# A minibinder against a phage integrase SAM-like domain

The target is the phage integrase SAM-like domain-containing protein from Flavobacterium saccharophilum.

Target sequence: MPSILKIYFYLKSEKVNRKDESPVYARLWHEQNSITIATGQYISKERWDFTDKLRTALRIGKEKELRKSLDNFELEIKNIFYGSFFRGHDFSLTKLKNEFIGKKNKERNHCSIDSANQY

Starting binder: SMSLQQVVNLVLDEAHREVNSDAFEQFMDALQKVMQAGSTKDKKKLVKKFIAKFKKKFAETGDESYLIVVALLARLLAFLDEMEKEEEAQNQ

Modelled complex:
């Protein structure tokens, strides 16, 4: 059985934008190593704390969308992680992060990579 | 019969549930350094150092998240102590 990848979302509350929102970061842990990835998502410390890190029943549409975005972030990361295991590639958290970021860049480009390169 | 990695995962999960984001990030950073130390003795030394650091942070800030972090590190230290005893027994 492959070892477990843990993903922890947390707020960098010392970084505050003009809307009084702070960035949500992900800390990925695998065995004795960890790496940090910015999610690109923002929320106020007040709302983060009130919703217990978006784990309560969410009544605000933007917070439902944020929860979905973090869920998709987690799913995509885990797909890359377990996909690398099944392909037998050398694994590192840095390679996982680089692959994740590379896929996000391709998703933004209108000149999208052809279907054969989008696994 | 738990492994060190299983204990680490449990204390990370509990810290994530119980402490604020600032304390959690600092705990994660400290724990990363502990996990990267080579020997059990070096890991114990770092854990003791971080316990002292977070006790000081509680004294300076009044933030009870740091007391929770201290308790979690104390639990990790107890596990490392048992690991060291087992390692010494196997070498005799």
């Amino acid at each position: 059985m492959p070892s477990i990848l843990k993903i922890y979302f947390y707020l960098k509350s010392e970084k505050v934008n003009r809307k009084d929102e702070s960035p949500v970061y992900a800390r990925l842990w695998h065995e004795q190593n960890s790496i940090t990835i910015a999610t690109g998502q923002y929320i106020s410390k007040e709302r983060w704390d009130f919703t217990d890190k978006l784990r309560t029943a969410l009544r605000i549409g933007k917070e439902k969308e944020l929860r979905k975005s973090l869920d998709n972030f987690e799913l995509e990361i885990k797909n890359i992680f377990y996909g690398s295991f099944f392909r037998g590639h050398d694994f590192s958290l840095t390679k996982l992060k680089n692959e994740f970021i590379g896929k996000k860049n391709k998703e933004r480009n209108h000149c999208s990579i052809d279907s054969a390169n989008q696994y | 019969s738990m492994s060190l990695q299983q204990v680490v995962n449990l204390v990370l999960d509990e810290a994530h549930r119980e402490v604020n984001s600032d304390a959690f990030e600092q705990f994660m950073d400290a724990l990363q350094k502990v996990m990267q130390a080579g020997s059990t003795k070096d890991k114990k030394k770092l854990v003791k150092k971080f316990i002292a650091k977070f006790k000081k942070k509680f004294a300076e800030t009044g933030d009870e998240s740091y007391l929770i972090v201290v308790a979690l590190l104390a639990r990790l230290l107890a596990f490392l102590d048992e690991m060291e005893k087992e390692e010494e027994a196997q070498n005799q």

Every structure and every change in binding described here is predicted, not measured.

## Around target Tyr8 and Leu11, and beyond

The first step is L12M, in binder helix 1, where the leucine rests against target Tyr8 and Trp29. The prediction places it above the starting design, so it becomes the template for further mutations. Methionine touches the same rings, and binder Met35 now reaches Trp29 too, though some other packing is lost. A flexible side chain may fit the rings more easily, but the contacts do not fully explain the gain.

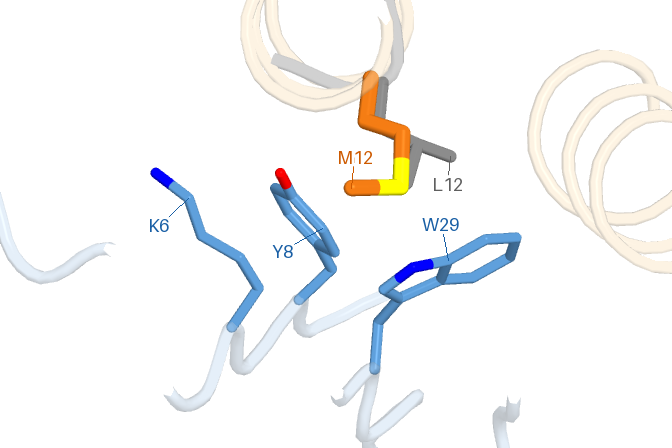
L12M with target Lys6, Tyr8 and Trp29, showing the old side chain in gray, the new in orange and target residues in blue. Dashes in these pictures mark polar contacts in a single prediction; the text follows the consensus of the predictions, so the two can differ.

A74K replaces a helix 4 alanine that has no lasting contact with the target. In the model, the mutant looks like a wash, and the template stays. The lysine finds no partner either, probably because it lies away from the interface.

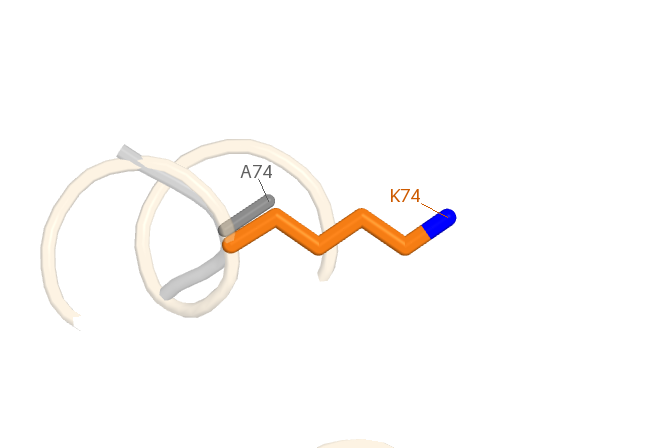
A74K, with no target residue near enough to draw.

S21A alters a helix 2 serine that lies against target Leu11 and hydrogen-bonds to its backbone. The variant is predicted to leave the binder less able to bind, and is dropped. Alanine only grazes Leu11, and several helix 1 contacts lapse. The lost hydroxyl probably helps anchor helix 2 to the target's strand.

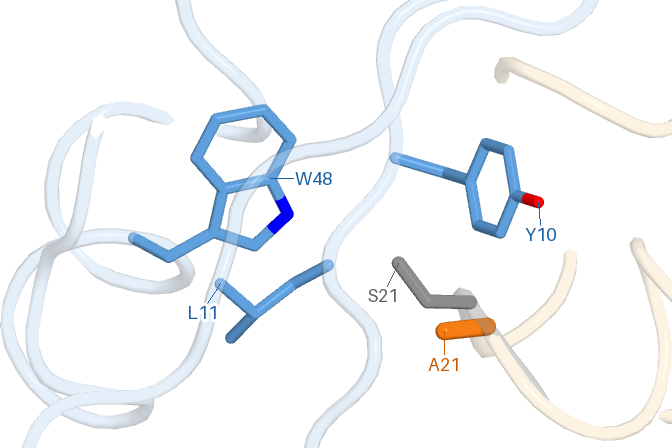
S21A with target Tyr10, Leu11 and Trp48.

N9G removes a helix 1 side chain that leans on target Lys6. Introduced into the template, it has little predicted effect on binding and is not kept. Glycine merely brushes target Lys6 and Tyr8, suggesting that the asparagine contributes little.

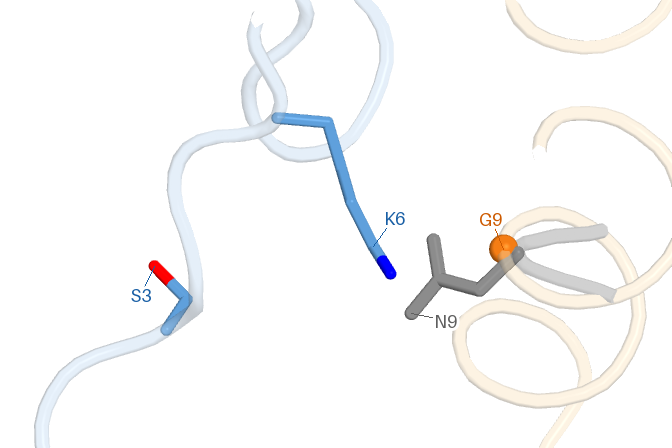
N9G with target Ser3 and Lys6.

## The target's aromatic strands

The next step combines D22A, F24W and L31R in helix 2. Binder Asp22 hydrogen-bonds to target Ser13 near the like-charged Glu14, while binder Phe24 covers target Tyr8 and Tyr10, and binder Leu31 meets target Trp29. The predicted hold is far looser, and the template stands. No reliable binding arrangement emerges. A bulkier ring or a charge in the hydrophobic patch could be responsible, but the effects cannot be separated.

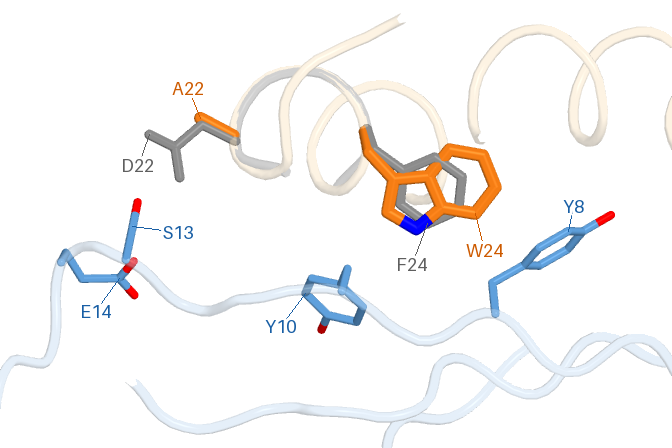
F24W and D22A laid onto the template's pose, with target Tyr8, Tyr10, Ser13 and Glu14.

H16L changes a helix 1 histidine that sits against target Tyr8 and hydrogen-bonds to the backbone of target Phe9. The computed verdict is strongly unfavorable, and the mutation is discarded. Leucine still touches Tyr8 and adds packing and a backbone hydrogen bond with target Lys53, but its side chain cannot bond to Phe9. Greasy contact apparently cannot replace a polar group that satisfies the strand's backbone.

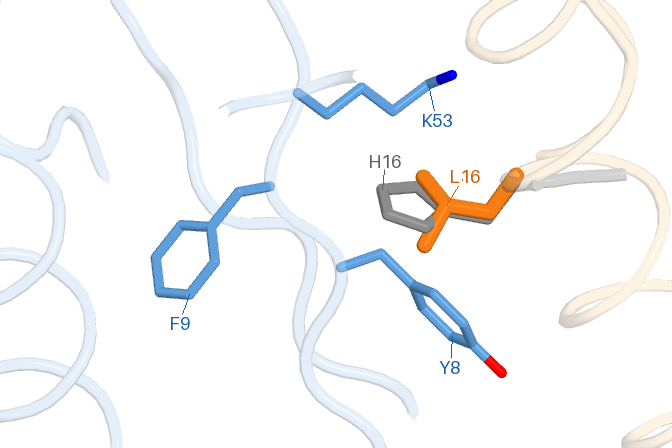
H16L with target Tyr8, Phe9 and Lys53.

H16S, D22E and E25H come together. Binder His16 and Asp22 bond to target Phe9 and Ser13, while binder Glu25, in helix 2, packs and hydrogen-bonds with target Tyr10 and forms a salt bridge to target Lys12. Modelling puts the trio far below the template, which is retained. The binder has no dependable placement. Losing the histidine and the acid at 25 are both plausible causes, though neither is isolated.

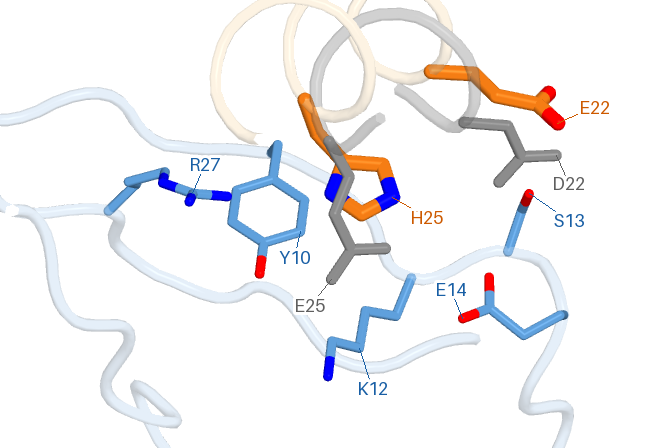
E25H and D22E with target Tyr10, Lys12, Ser13, Glu14 and Arg27.

Next come M12L, E25Q and Q32R. Binder Met12 contacts target Tyr8 and Trp29, and binder Glu25 holds target Tyr10 and Lys12. Binder Gln32, in helix 2, lies on target Trp29 and hydrogen-bonds to target Arg27 and Ser34. The mutant looks like a large step backward in the prediction and is set aside. Its docking is uncertain. Removing an acid and adding a base may be poorly tolerated opposite Lys12 and Arg27.

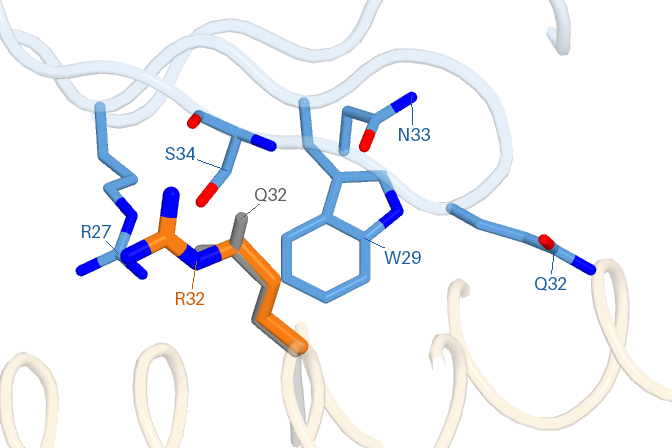
Q32R laid onto the template's pose, with target Arg27, Trp29, Gln32, Asn33 and Ser34.

## Helix 1 beside target Trp29 and Glu31

Q5N shortens a binder glutamine that touches target Glu31 and hydrogen-bonds to its backbone. The variant is expected to bind about as well, so the template is unchanged. Asparagine scarcely reaches Glu31, which suggests that this peripheral bond is dispensable.

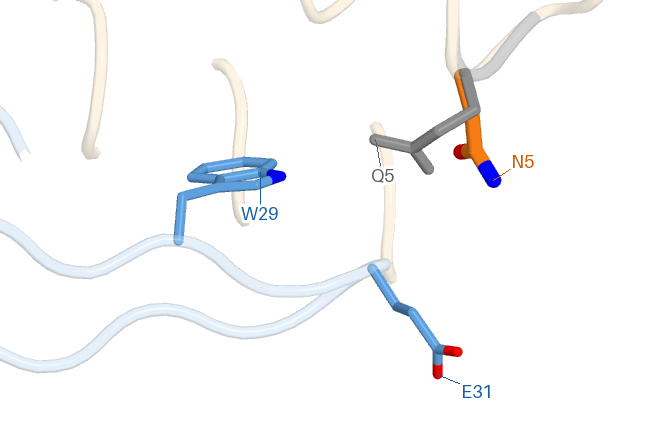
Q5N with target Trp29 and Glu31.

V8L enlarges a binder valine that abuts target Trp29. Placed in the template, it makes little difference to predicted binding and is not adopted. Leucine keeps no consistent target contact, so the valine's packing is probably minor.

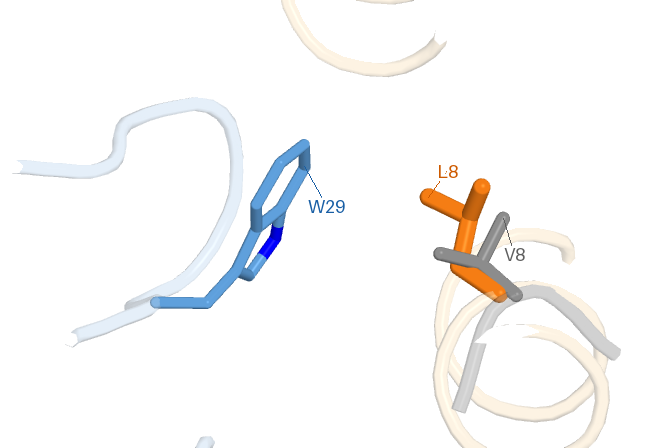
V8L with target Trp29.

Q5K returns to the binder glutamine bonded to target Glu31. The modelled hold is neither tighter nor looser, and the template remains. Lysine trades the backbone hydrogen bond for a salt bridge with Glu31. Ion pairs at an interface's edge often gain little, because water competes for both charges.

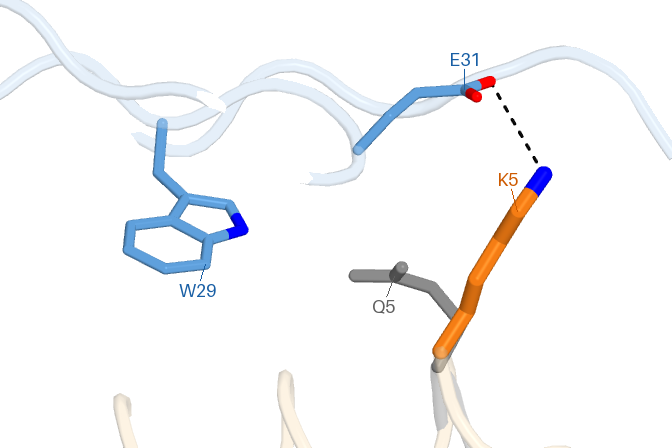
Q5K with target Trp29 and Glu31.

## Along helix 2 and its neighbors

This step joins D13M, Q32W and M35K. Binder Asp13, in helix 1, pairs with target Lys6 and hydrogen-bonds to target Tyr8. Binder Gln32 bonds to target Arg27 and Ser34, and binder Met35 lies on target Trp29 and Gln32. The predicted effect is very unfavorable, and all are dropped. The model cannot place the binder with confidence. Swapping polar residues for hydrophobic ones, and the reverse, probably mismatches the surface, though no single mutation can be blamed.

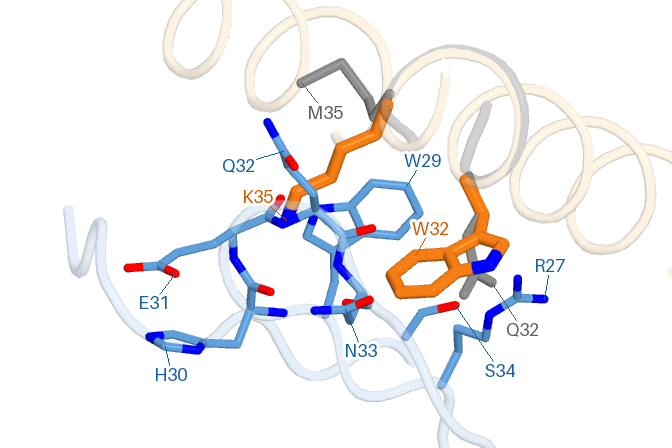
Q32W and M35K laid onto the template's pose, with target Arg27 and Trp29 through Ser34.

F24Y, L31R and Q36M alter binder residues that respectively cover target Tyr8 and Tyr10, touch target Trp29 and hydrogen-bond to target Asn33. The calculation ranks the variant far beneath the template, which stays. No trustworthy complex results. Both variants carrying L31R fare badly, hinting that a charge is unwelcome there, but both also change binder Phe24.

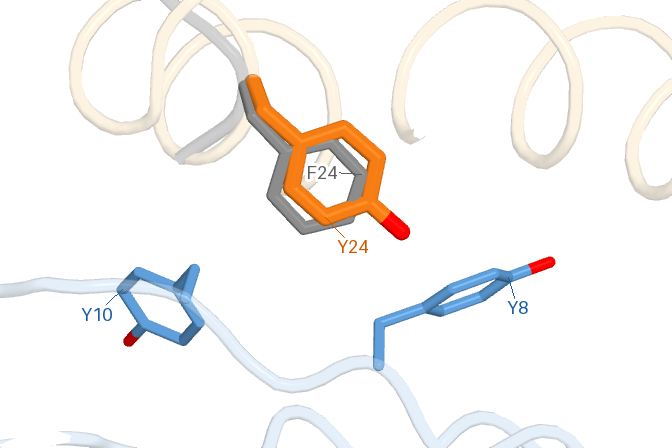
F24Y laid onto the template's pose, with target Tyr8 and Tyr10.

V19R, F24V and E25D follow. Binder Val19, in a loop, just grazes target Lys53, while binder Phe24 and Glu25 share target Tyr10 and reach target Tyr8 and Lys12 respectively. The modelled mutant looks like a major setback and is discarded. Its position is unresolved. Shorter side chains may fall short of the tyrosines and Lys12, and the arginine may repel Lys53.

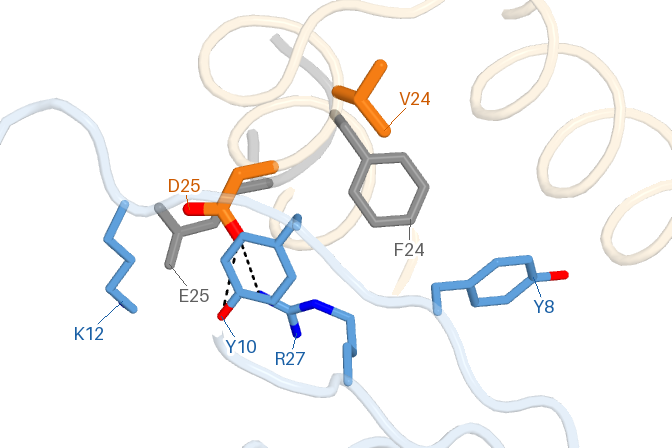
E25D and F24V with target Tyr8, Tyr10, Lys12 and Arg27.

Another step brings Q5N, S21D and Q32H. Binder Gln5 and Ser21 bond to the backbones of target Glu31 and Leu11, and binder Gln32 engages target Arg27, Trp29 and Ser34. The variant is predicted to leave the binder better able to bind, and it becomes the template. Binder Asp21 keeps the Leu11 bond and adds packing on target Tyr10, a hydrogen bond to target Trp48 and a salt bridge to target Lys53. Binder His32 retains Trp29 and Ser34 but loses the Arg27 bond, and binder Asn5 simply touches Glu31. Since Q5N alone is neutral, the gain likely comes from the other two. The aspartate's richer network is suggestive, but no variant separates them.

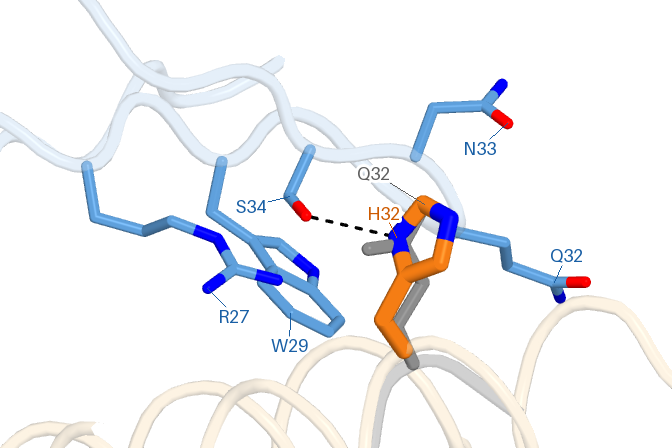
Q32H with target Arg27, Trp29, Gln32, Asn33 and Ser34.

## Target Lys12 and the helix 1 contacts

E25K reverses the charge of the binder glutamate, which now packs against target Tyr10 and pairs with target Lys12, near the like-charged Glu14. In the new template, it impairs predicted binding and is not kept. Lysine only skims target Tyr10 and Arg27, and binder His32 loses its bond to target Ser34. Attraction to Lys12 seems to outweigh any repulsion from Glu14.

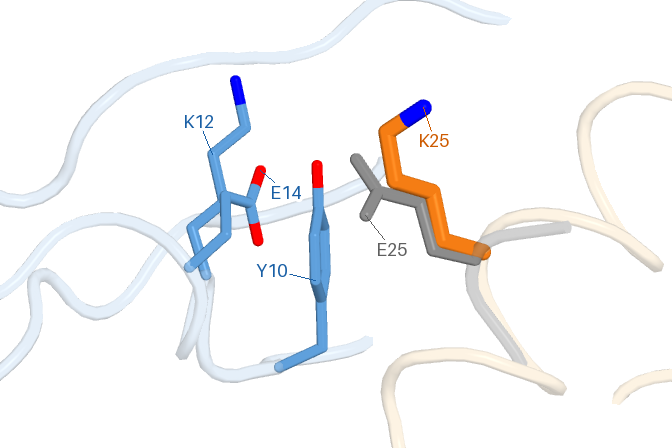
E25K with target Tyr10, Lys12 and Glu14.

N5K, F24L and D29E change the binder's contact with target Glu31, its ring on target Tyr8 and Tyr10, and its helix 2 salt bridge to target Arg27. The computed grip is much looser, so the template holds. No convincing binding mode appears. Lysine at 5 is tolerated in the earlier template, which points toward the lost ring or the lengthened acid.

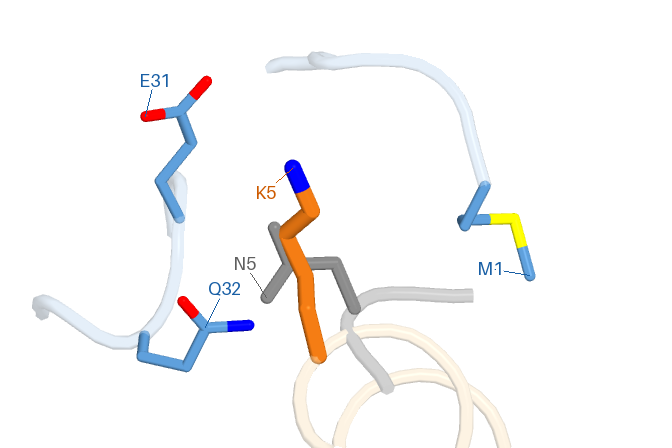
N5K with target Met1, Glu31 and Gln32.

E25M puts an uncharged side chain in place of the binder glutamate that meets target Tyr10 and Lys12. The predicted effect is unfavorable, and the glutamate stays. Methionine preserves the Tyr10 packing but not the salt bridge, and the bond from binder His32 to target Ser34 again lapses. Together with E25K, this suggests that the negative charge itself matters.

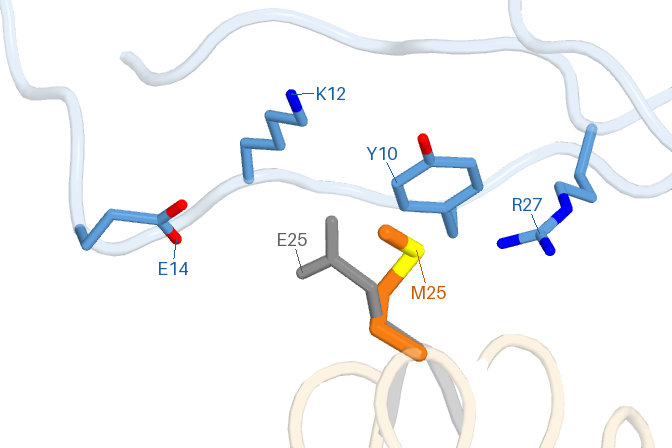
E25M with target Tyr10, Lys12, Glu14 and Arg27.

V8L, M12L and E82A arrive together. Binder Val8 touches target Trp29, binder Met12 touches target Tyr8 and Trp29, and binder Glu82, in helix 4, has no stable partner. Modelling places the variant about level with the template, which is kept. Binder Leu8 now meets target Gln32, binder Leu12 contacts both rings, and binder Ala82 stays out of contact. Methionine's earlier advantage may therefore depend on its surroundings.

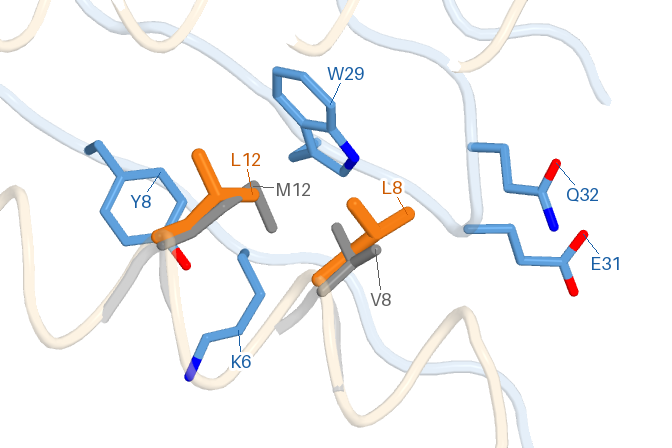
M12L and V8L with target Lys6, Tyr8, Trp29, Glu31 and Gln32.

## The complete interface

The best design carries Q5N, L12M, S21D and Q32H. It is predicted to bind far better than the starting design, with a confidently modelled interface.

Final binder: SMSLNQVVNLVMDEAHREVNDDAFEQFMDALHKVMQAGSTKDKKKLVKKFIAKFKKKFAETGDESYLIVVALLARLLAFLDEMEKEEEAQNQ

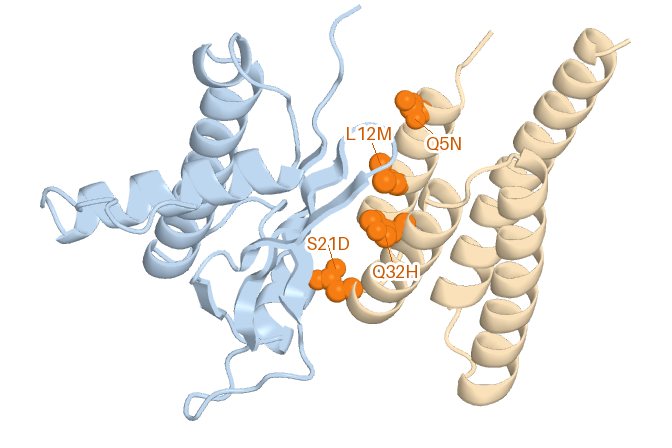
The final complex, with the target pale blue, the binder pale orange and side chains that differ from the start as orange spheres.

## What this target wants

The predictions favor a hydrophobic face over target Tyr8, Tyr10 and Trp29, supplied by binder Met12, Phe24, Met28, Leu31 and Met35. Leucine can also serve at 12. Every variant replacing Phe24 fares badly, though always alongside other mutations.

Around that face, they favor hydrogen bonds to the target's backbone: binder His16 to Phe9, and binder Asp21, or serine, to Leu11. Binder acids at 13, 21, 25 and 29 meet target Lys6, Lys53, Lys12 and Arg27 respectively, with the clearest evidence for Glu25. Histidine or glutamine at binder position 32 suits target Trp29 and Ser34.

Binder positions 5, 8, 9, 74 and 82 appear tolerant of the substitutions tried. The predictions argue against removing the polar groups at 16 and 21 or the charge at 25 and, less directly, against charges at 31 and 35 or large side chains at 32.